Side-chain swaps in a minibinder for Plasmodium Fam-a protein

The target is the Plasmodium Fam-a protein: MSKWYITFCLFVLIVFGYMNNQVLSSSPTPYAATFISLNSNVDQGNDPENPILCSNPEEIRRATELMNEAVIHLQYHATSTDEYRLIYNSNNGASAYFKNHGGHTIIEKLNNKIPDSNKYNAIIKAICDLNRIKIVDGNVITGKVIRVYNPNLMLVQHRYRDLFGSTQKYFYALATKVEISENTTIIAYTSANINDHNCADKKFYQNTIVESANLFKTEVDSETDIRNGKLKKLFVNLLGFLIKKEDEHVDLTCVSSIYDNVSNARNPFTKMCRA

The starting binder, which is the first template: SKLNARAQALYDEVKVLLAQMIAEAEKNLKDQEAINRIAARYINRIFSKMLQYEKEASETISEDEVDDQLQLVLEYLLKDLVKYLKRFQRKRAQ

The two are predicted to dock like this:
Amino acid sequence: MSKWYITFCLFVLIVFGYMNNQVLSSSPTPYAATFISLNSNVDQGNDPENPILCSNPEEIRRATELMNEAVIHLQYHATSTDEYRLIYNSNNGASAYFKNHGGHTIIEKLNNKIPDSNKYNAIIKAICDLNRIKIVDGNVITGKVIRVYNPNLMLVQHRYRDLFGSTQKYFYALATKVEISENTTIIAYTSANINDHNCADKKFYQNTIVESANLFKTEVDSETDIRNGKLKKLFVNLLGFLIKKEDEHVDLTCVSSIYDNVSNARNPFTKMCRA
Amino acid sequence: SKLNARAQALYDEVKVLLAQMIAEAEKNLKDQEAINRIAARYINRIFSKMLQYEKEASETISEDEVDDQLQLVLEYLLKDLVKYLKRFQRKRAQ
């Protein structure tokens, strides 16, 4: 119902990212939070494929602890001014920020003021619905729930088309929603040590924001195109939204740190997978 | 086109604003603060026009259809934007 506000946030991040040359050789692209549907015929209803409920108490505990840490980091990076360079600020609109966290991790932040405080719940629903987007005519942007730990904690797969190329991109991440107060919600994503069986992927990923994600190991059954290395894998250090209901508007903050594997394109297994 | 008549008019108008934003920014390639101010002005105008469409269209079509139409407008604009931004970056590198 209010998906266009989220897409508009992405639009602004792309504009400022490009116009400020914020693309670094070892950092995520400015499009890292791109969840853009190329086809509005997406089934917005429930995914008829039931995701697997996790019955492993230890995995549920570890996922809960991990995402509690992710929420703390999101709240900090969404509210702090530390190390951020202000790229853009308007009187009553959007603000865009960029930082090189710790000298090695690029973080982008967008604050956006959405008129009408009554949009609060609709915006939260729109963000959550990104995890359940199924594209019916074969366009390539989708969200899929892979595993449920509880109603507010899940493992998800997101796919989207690269805006500058035709190669589809994907990530796996743990996702959580936390109501901090009646008027404040955090939605956070972080990638862990998830074996997706991508035969072309030889990179060792390390989450440089949410450290406990590096110790969370699990595996997922990936589709044939992922297993054969046909998609470009992304790694989410942290992606999230701080949503605050204010008197006359909703204050929407998006924080994004997504790593794009651009190093070492020469890989003998990549050749075999592309066969 | 999947855009209704009002959304098509919005898309056409905003596409012009986007082109103007790039053209003005290209006149200031050495002044990053000017580029940021130019982008901010046009982004705010674009957002205002989308909010105006949302308010006015909601009088005649459902909120879900309004959202879908605005989503489509942004998706089409993103395709246009990518081409403009690639050109802008190339000109800056020269």

Every verdict on binding here is computed from predicted structures, and neither structures nor outcomes are measured.

What happens when the binder swaps alanine 25 to leucine and aspartate 67 to phenylalanine? Ala25, in helix 1, grazes target Met19. Asp67, in helix 3, hydrogen-bonds to the target backbone at Met1, Lys3 and Trp4.

Result: The modelled interface deteriorates sharply, and the template stays. The candidate cannot be placed reliably on the target. Phenylalanine cannot make aspartate's hydrogen bonds, which is a likely cause, though the larger Leu25 may contribute.

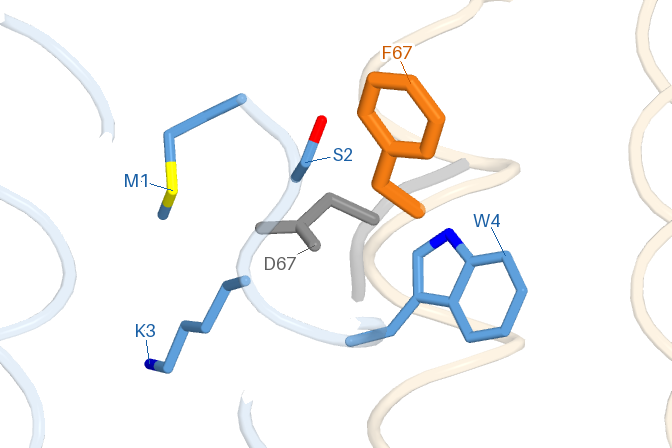
Binder aspartate 67 to phenylalanine, with the old side chain gray, the new one orange, and target Met1, Ser2, Lys3 and Trp4 blue. In every panel, a dashed line is a polar contact in that particular model; a bond that most other predictions lack is treated as absent in the text.

How does the binder fare with asparagine 44 to phenylalanine and leucine 78 to valine? Asn44, in helix 2, hydrogen-bonds to target Ser90, while Leu78, in helix 3, rests against target Ile14 and Leu163.

Result: The modelled interface deteriorates, so neither swap is kept. Phe44 meets target Ser90 and Asn92 without a hydrogen bond, and Val78 trades its position's former partners for target Phe11. The lost bond, the shorter hydrophobic reach, or both could be responsible.

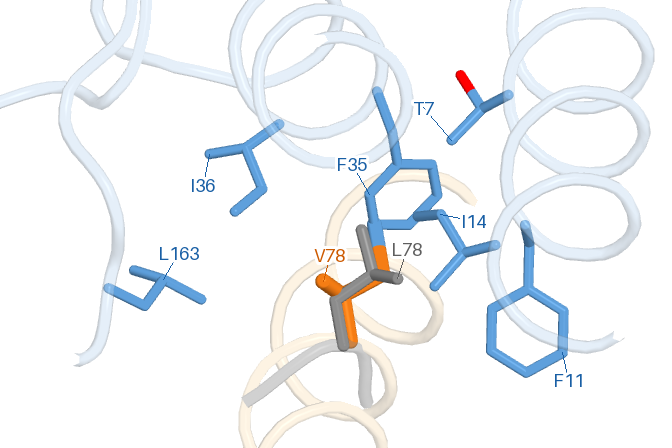
Binder leucine 78 to valine, near target Phe11, Ile14 and Leu163.

What about isoleucine 43 to threonine with leucine 74 to glutamine? Binder Ile43, in helix 2, touches target Phe8, Val12, Val15 and Phe16. Binder Leu74, in helix 3, touches target Trp4, Thr7, Phe8 and Phe11.

Result: The modelled interface holds about level, and the template stands. Thr43 retains target Val12 and Val15, while Gln74 touches target Thr7 and Phe8 and hydrogen-bonds to the backbone of Trp4 and Phe8. These bonds may offset the lost hydrophobic contact.

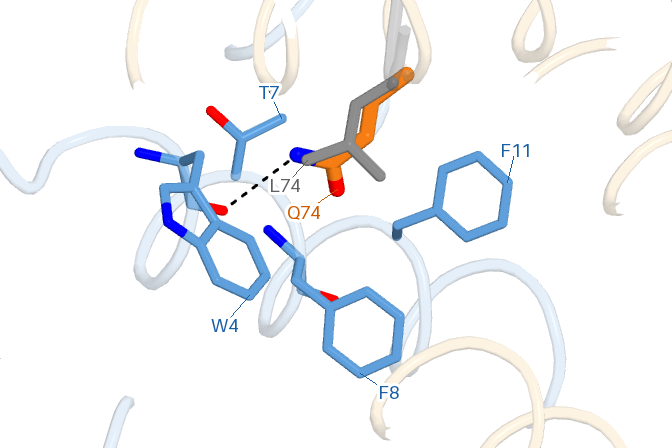
Binder leucine 74 to glutamine, among target Trp4, Thr7, Phe8 and Phe11.

What follows from asparagine 36 to leucine and alanine 39 to tryptophan in the binder's helix 2? Asn36 hydrogen-bonds to target Asn20 and touches Ile87, and Ala39 lies against target Phe16.

Result: This candidate is dropped because the modelled interface deteriorates. Leu36 touches target Phe16 and Ile87 but loses the bond, while Trp39 spreads across target residues including Val12, Met19 and Tyr88. Binder Gln32 also loses its bond to the target's Met19 backbone. The added bulk may not repay the missing polar contacts.

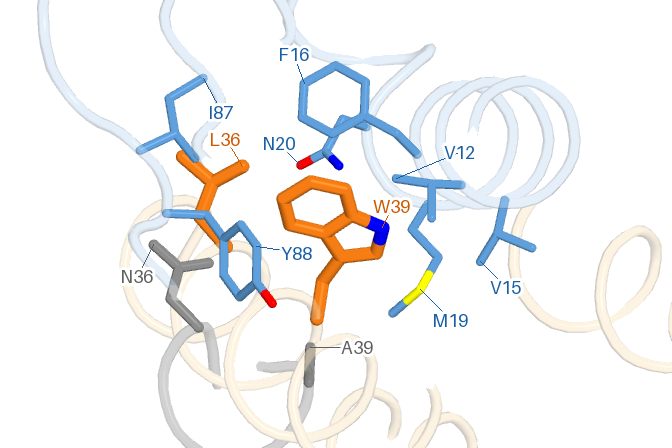
Binder alanine 39 to tryptophan and asparagine 36 to leucine, with target Phe16, Met19, Asn20, Ile87 and Tyr88.

Does lysine 27 to alanine matter? Binder Lys27, in helix 1, has no consistent partner on the target.

Result: The modelled interface is essentially unchanged, and the swap is left out. Ala27 has no regular partner either, which probably explains the indifference.

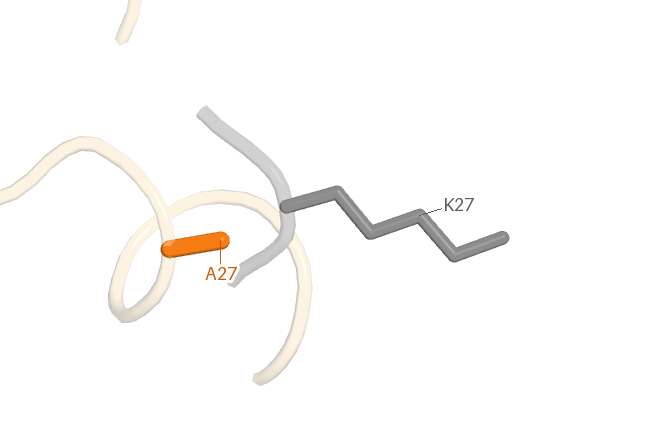
Binder lysine 27 to alanine, with no target residue close enough to draw.

How do aspartate 64 to serine and glutamate 75 to tyrosine play out in the binder's helix 3? Asp64 brushes target Met1, and Glu75 hydrogen-bonds to the backbone of target Ser37.

Result: Little changes in the modelled interface, so the template remains. Ser64 still only brushes target Met1, and Tyr75 leans on target Ile36. That hydrophobic contact may stand in for the lost bond.

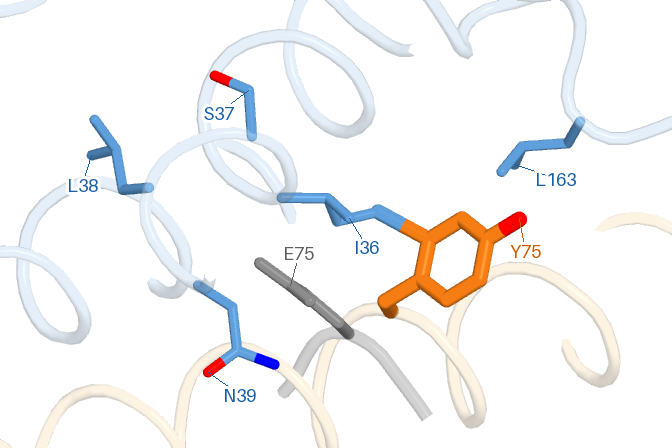
Binder glutamate 75 to tyrosine, beside target Ile36, Ser37 and Leu38.

What does isoleucine 46 to methionine do? Binder Ile46, in helix 2, makes glancing contact with target Phe8.

Result: The modelled interface stays much as it is, and Ile46 remains. Met46 only skims target Phe11, suggesting that both side chains sit at the margin of this aromatic patch.

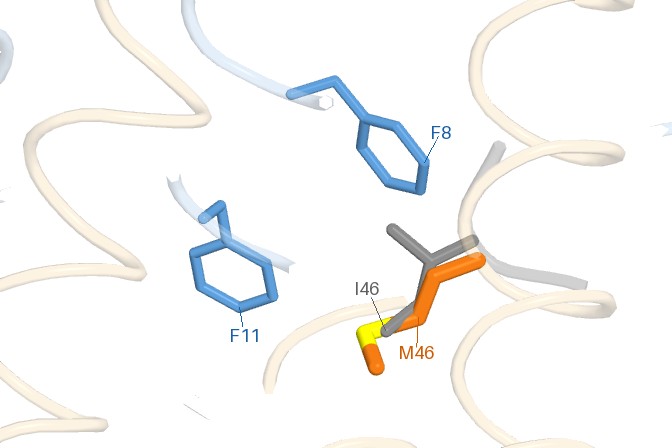
Binder isoleucine 46 to methionine, near target Phe8 and Phe11.

What comes of lysine 2 to isoleucine? Binder Lys2 lies in a loop and makes no lasting target contact.

Result: No real shift appears in the modelled interface, and the template is retained. Ile2 also finds no lasting partner, so its hydrophobic surface presumably goes unused.

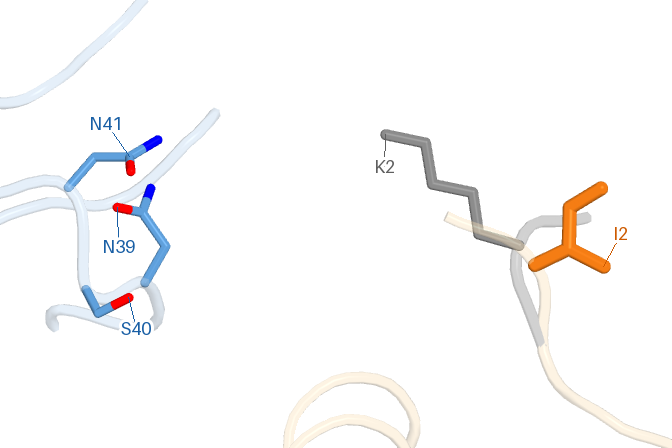
Binder lysine 2 to isoleucine, with target Asn39, Ser40 and Asn41.

How is leucine 85 to histidine received? Binder Leu85, in helix 3, sits against target Ile14 and Tyr18.

Result: The modelled interface holds steady, and the swap is not adopted. His85 keeps target Tyr18 but not Ile14, while binder Leu81 gains contact with that tyrosine. A ring may serve about as well as leucine beside an aromatic partner.

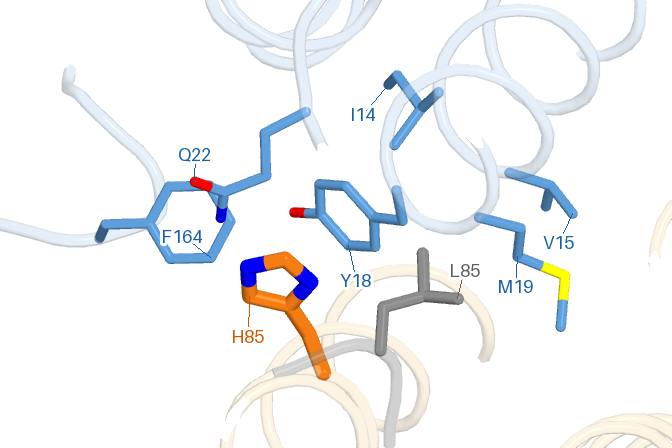
Binder leucine 85 to histidine, near target Ile14, Tyr18 and Met19.

What if the candidate combines aspartate 64 to methionine with arginine 92 to leucine? In the binder's helix 3, Asp64 grazes target Met1, and Arg92 hydrogen-bonds to the backbone of target Met19.

Result: With the modelled interface about the same, the template stays. Met64 settles against target Met1, and Leu92 against target Met19, Asn20 and Asn21. The new packing may balance the loss of arginine's bond.

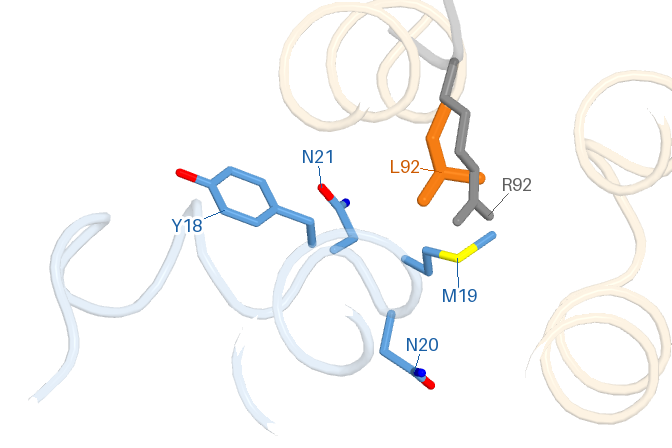
Binder arginine 92 to leucine, alongside target Tyr18, Met19, Asn20 and Asn21.

Does lysine 86 to methionine make a difference? Binder Lys86, in helix 3, lies against target Phe164.

Result: The modelled interface hardly moves, and lysine is retained. Met86 keeps the same partner, suggesting that the contact depends on a long side chain more than on charge. Binder Gln32 and Asn36 lose their bonds to target Asn20 at no evident cost.

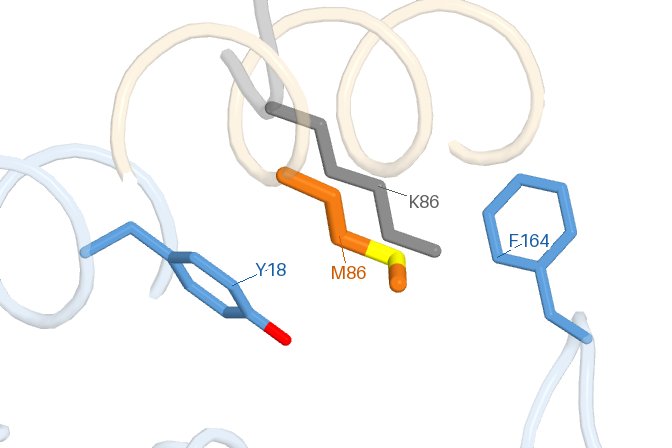
Binder lysine 86 to methionine, with target Tyr18 and Phe164.

What is the effect of leucine 70 to isoleucine plus leucine 72 to methionine in the binder's helix 3? Leu70 touches target Trp4, while Leu72 has no regular partner.

Result: The candidate's modelled interface is on a par with the template's, and neither swap carries forward. Ile70 still meets target Trp4, as suits a similar hydrophobic residue. Met72 reaches target Ser40, apparently adding little.

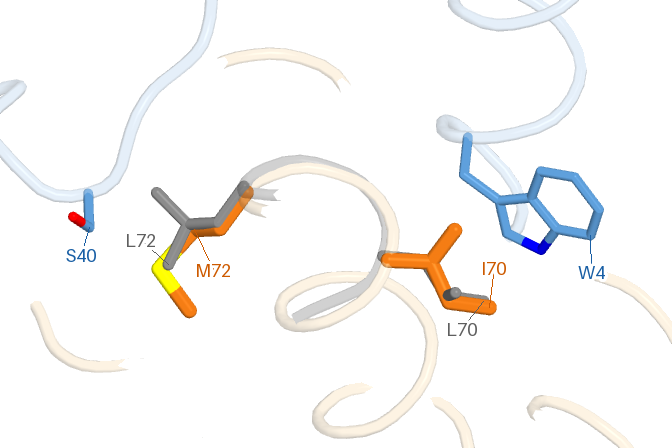
Binder leucine 72 to methionine and leucine 70 to isoleucine, with target Trp4 and Ser40.

How does the binder fare with asparagine 44 to aspartate and leucine 78 to methionine? Asn44 hydrogen-bonds to target Ser90, and Leu78 contacts target Ile14 and Leu163.

Result: The modelled interface improves, and this candidate becomes the template. Asp44 keeps the bond to target Ser90, adds one to the Asn91 backbone, and bonds through its own backbone to target Asn92. Met78 keeps leucine's partners and adds target Phe11 and Ile36. Given the earlier phenylalanine and valine pair, a small polar residue seems to suit 44 and a long flexible one 78, but neither swap can be credited alone.

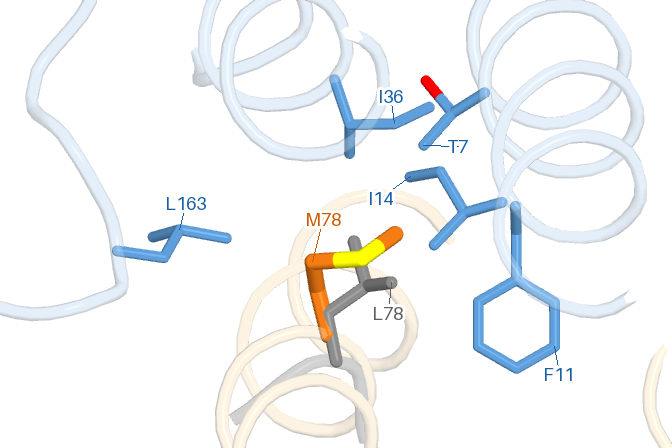
Binder leucine 78 to methionine, among target Phe11, Ile14, Ile36 and Leu163.

What does aspartate 68 to glutamine do to this template? Binder Asp68, in helix 3, forms a salt bridge with target Lys3.

Result: Here the modelled interface deteriorates, and Asp68 stays. Neutral Gln68 loses the bridge and only grazes target Asn41. As this is the sole swap, the missing charge pair is the likely reason.

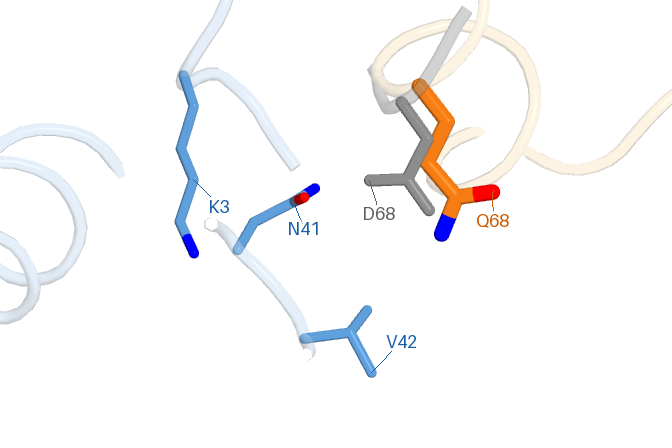
Binder aspartate 68 to glutamine, near target Lys3, Asn41 and Val42.

What happens with isoleucine 22 to phenylalanine? Binder Ile22, in helix 1, scarcely reaches target Met19.

Result: The modelled interface improves, and the swap joins the template. Phe22 rests against target Met19, probably because the larger ring spans a gap. Binder Gln32 gains contact with target Val23 and binder Asp44 gains a bond to target Asn92, while binder Met21 leaves target Val15.

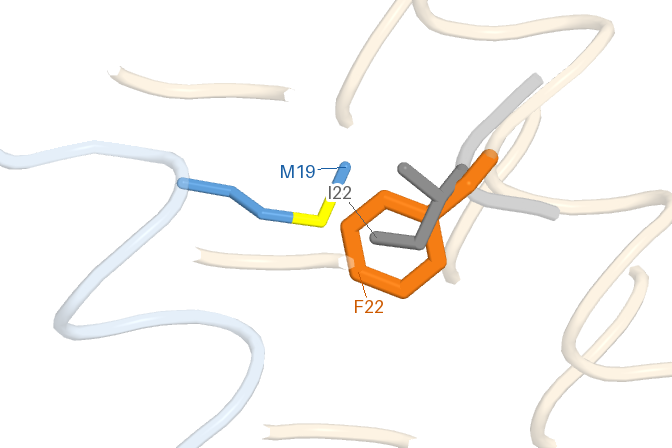
Binder isoleucine 22 to phenylalanine, beside target Met19.

The best design carries isoleucine 22 to phenylalanine, asparagine 44 to aspartate and leucine 78 to methionine. Its modelled interface improves greatly over the start and is predicted with confidence.

Its sequence is: SKLNARAQALYDEVKVLLAQMFAEAEKNLKDQEAINRIAARYIDRIFSKMLQYEKEASETISEDEVDDQLQLVLEYLMKDLVKYLKRFQRKRAQ

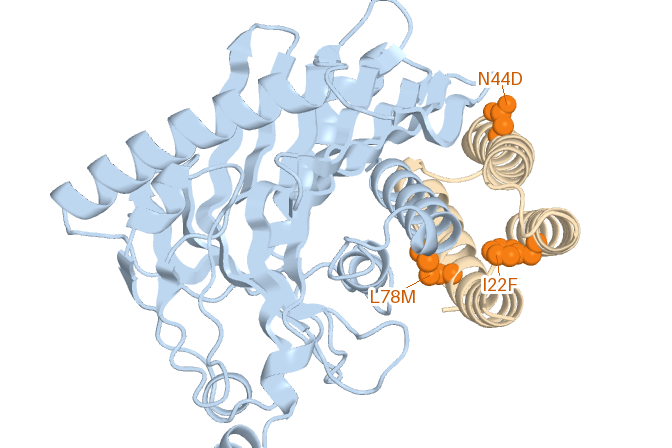
The whole final complex, with the target pale blue, the binder pale orange, and side chains that differ from the start as orange spheres.

What does this target want from a binder? The predictions favor a hydrophobic face along the target helix bearing Trp4, Phe8, Phe11, Ile14, Val15 and Met19. Binder Ile43, Phe47, Met50, Leu51, Leu70, Leu74, Leu77, Met78 and Leu81 supply much of it, and an aromatic ring at binder position 22 extends it against target Met19. Many of these positions are never varied, so their role is inferred from contacts.

Around that face, the predictions favor matched polar groups: binder Asp68 opposite target Lys3, binder Asp67 bonding to the backbone at the start of the target helix, and binder Asp44 beside target Ser90 and Asn92. The evidence for positions 44, 67 and 78 comes only from paired swaps.

The predictions disfavor replacing the charge at binder position 68 with glutamine. They also disfavor the candidates that put hydrophobic residues in place of hydrogen-bonding ones at 36, 44 or 67, although the accompanying Trp39, Val78 or Leu25 may share the blame. Similar trades at 75 and 92 are tolerated, and the swaps at peripheral positions 2, 27 and 46 bring no predicted gain.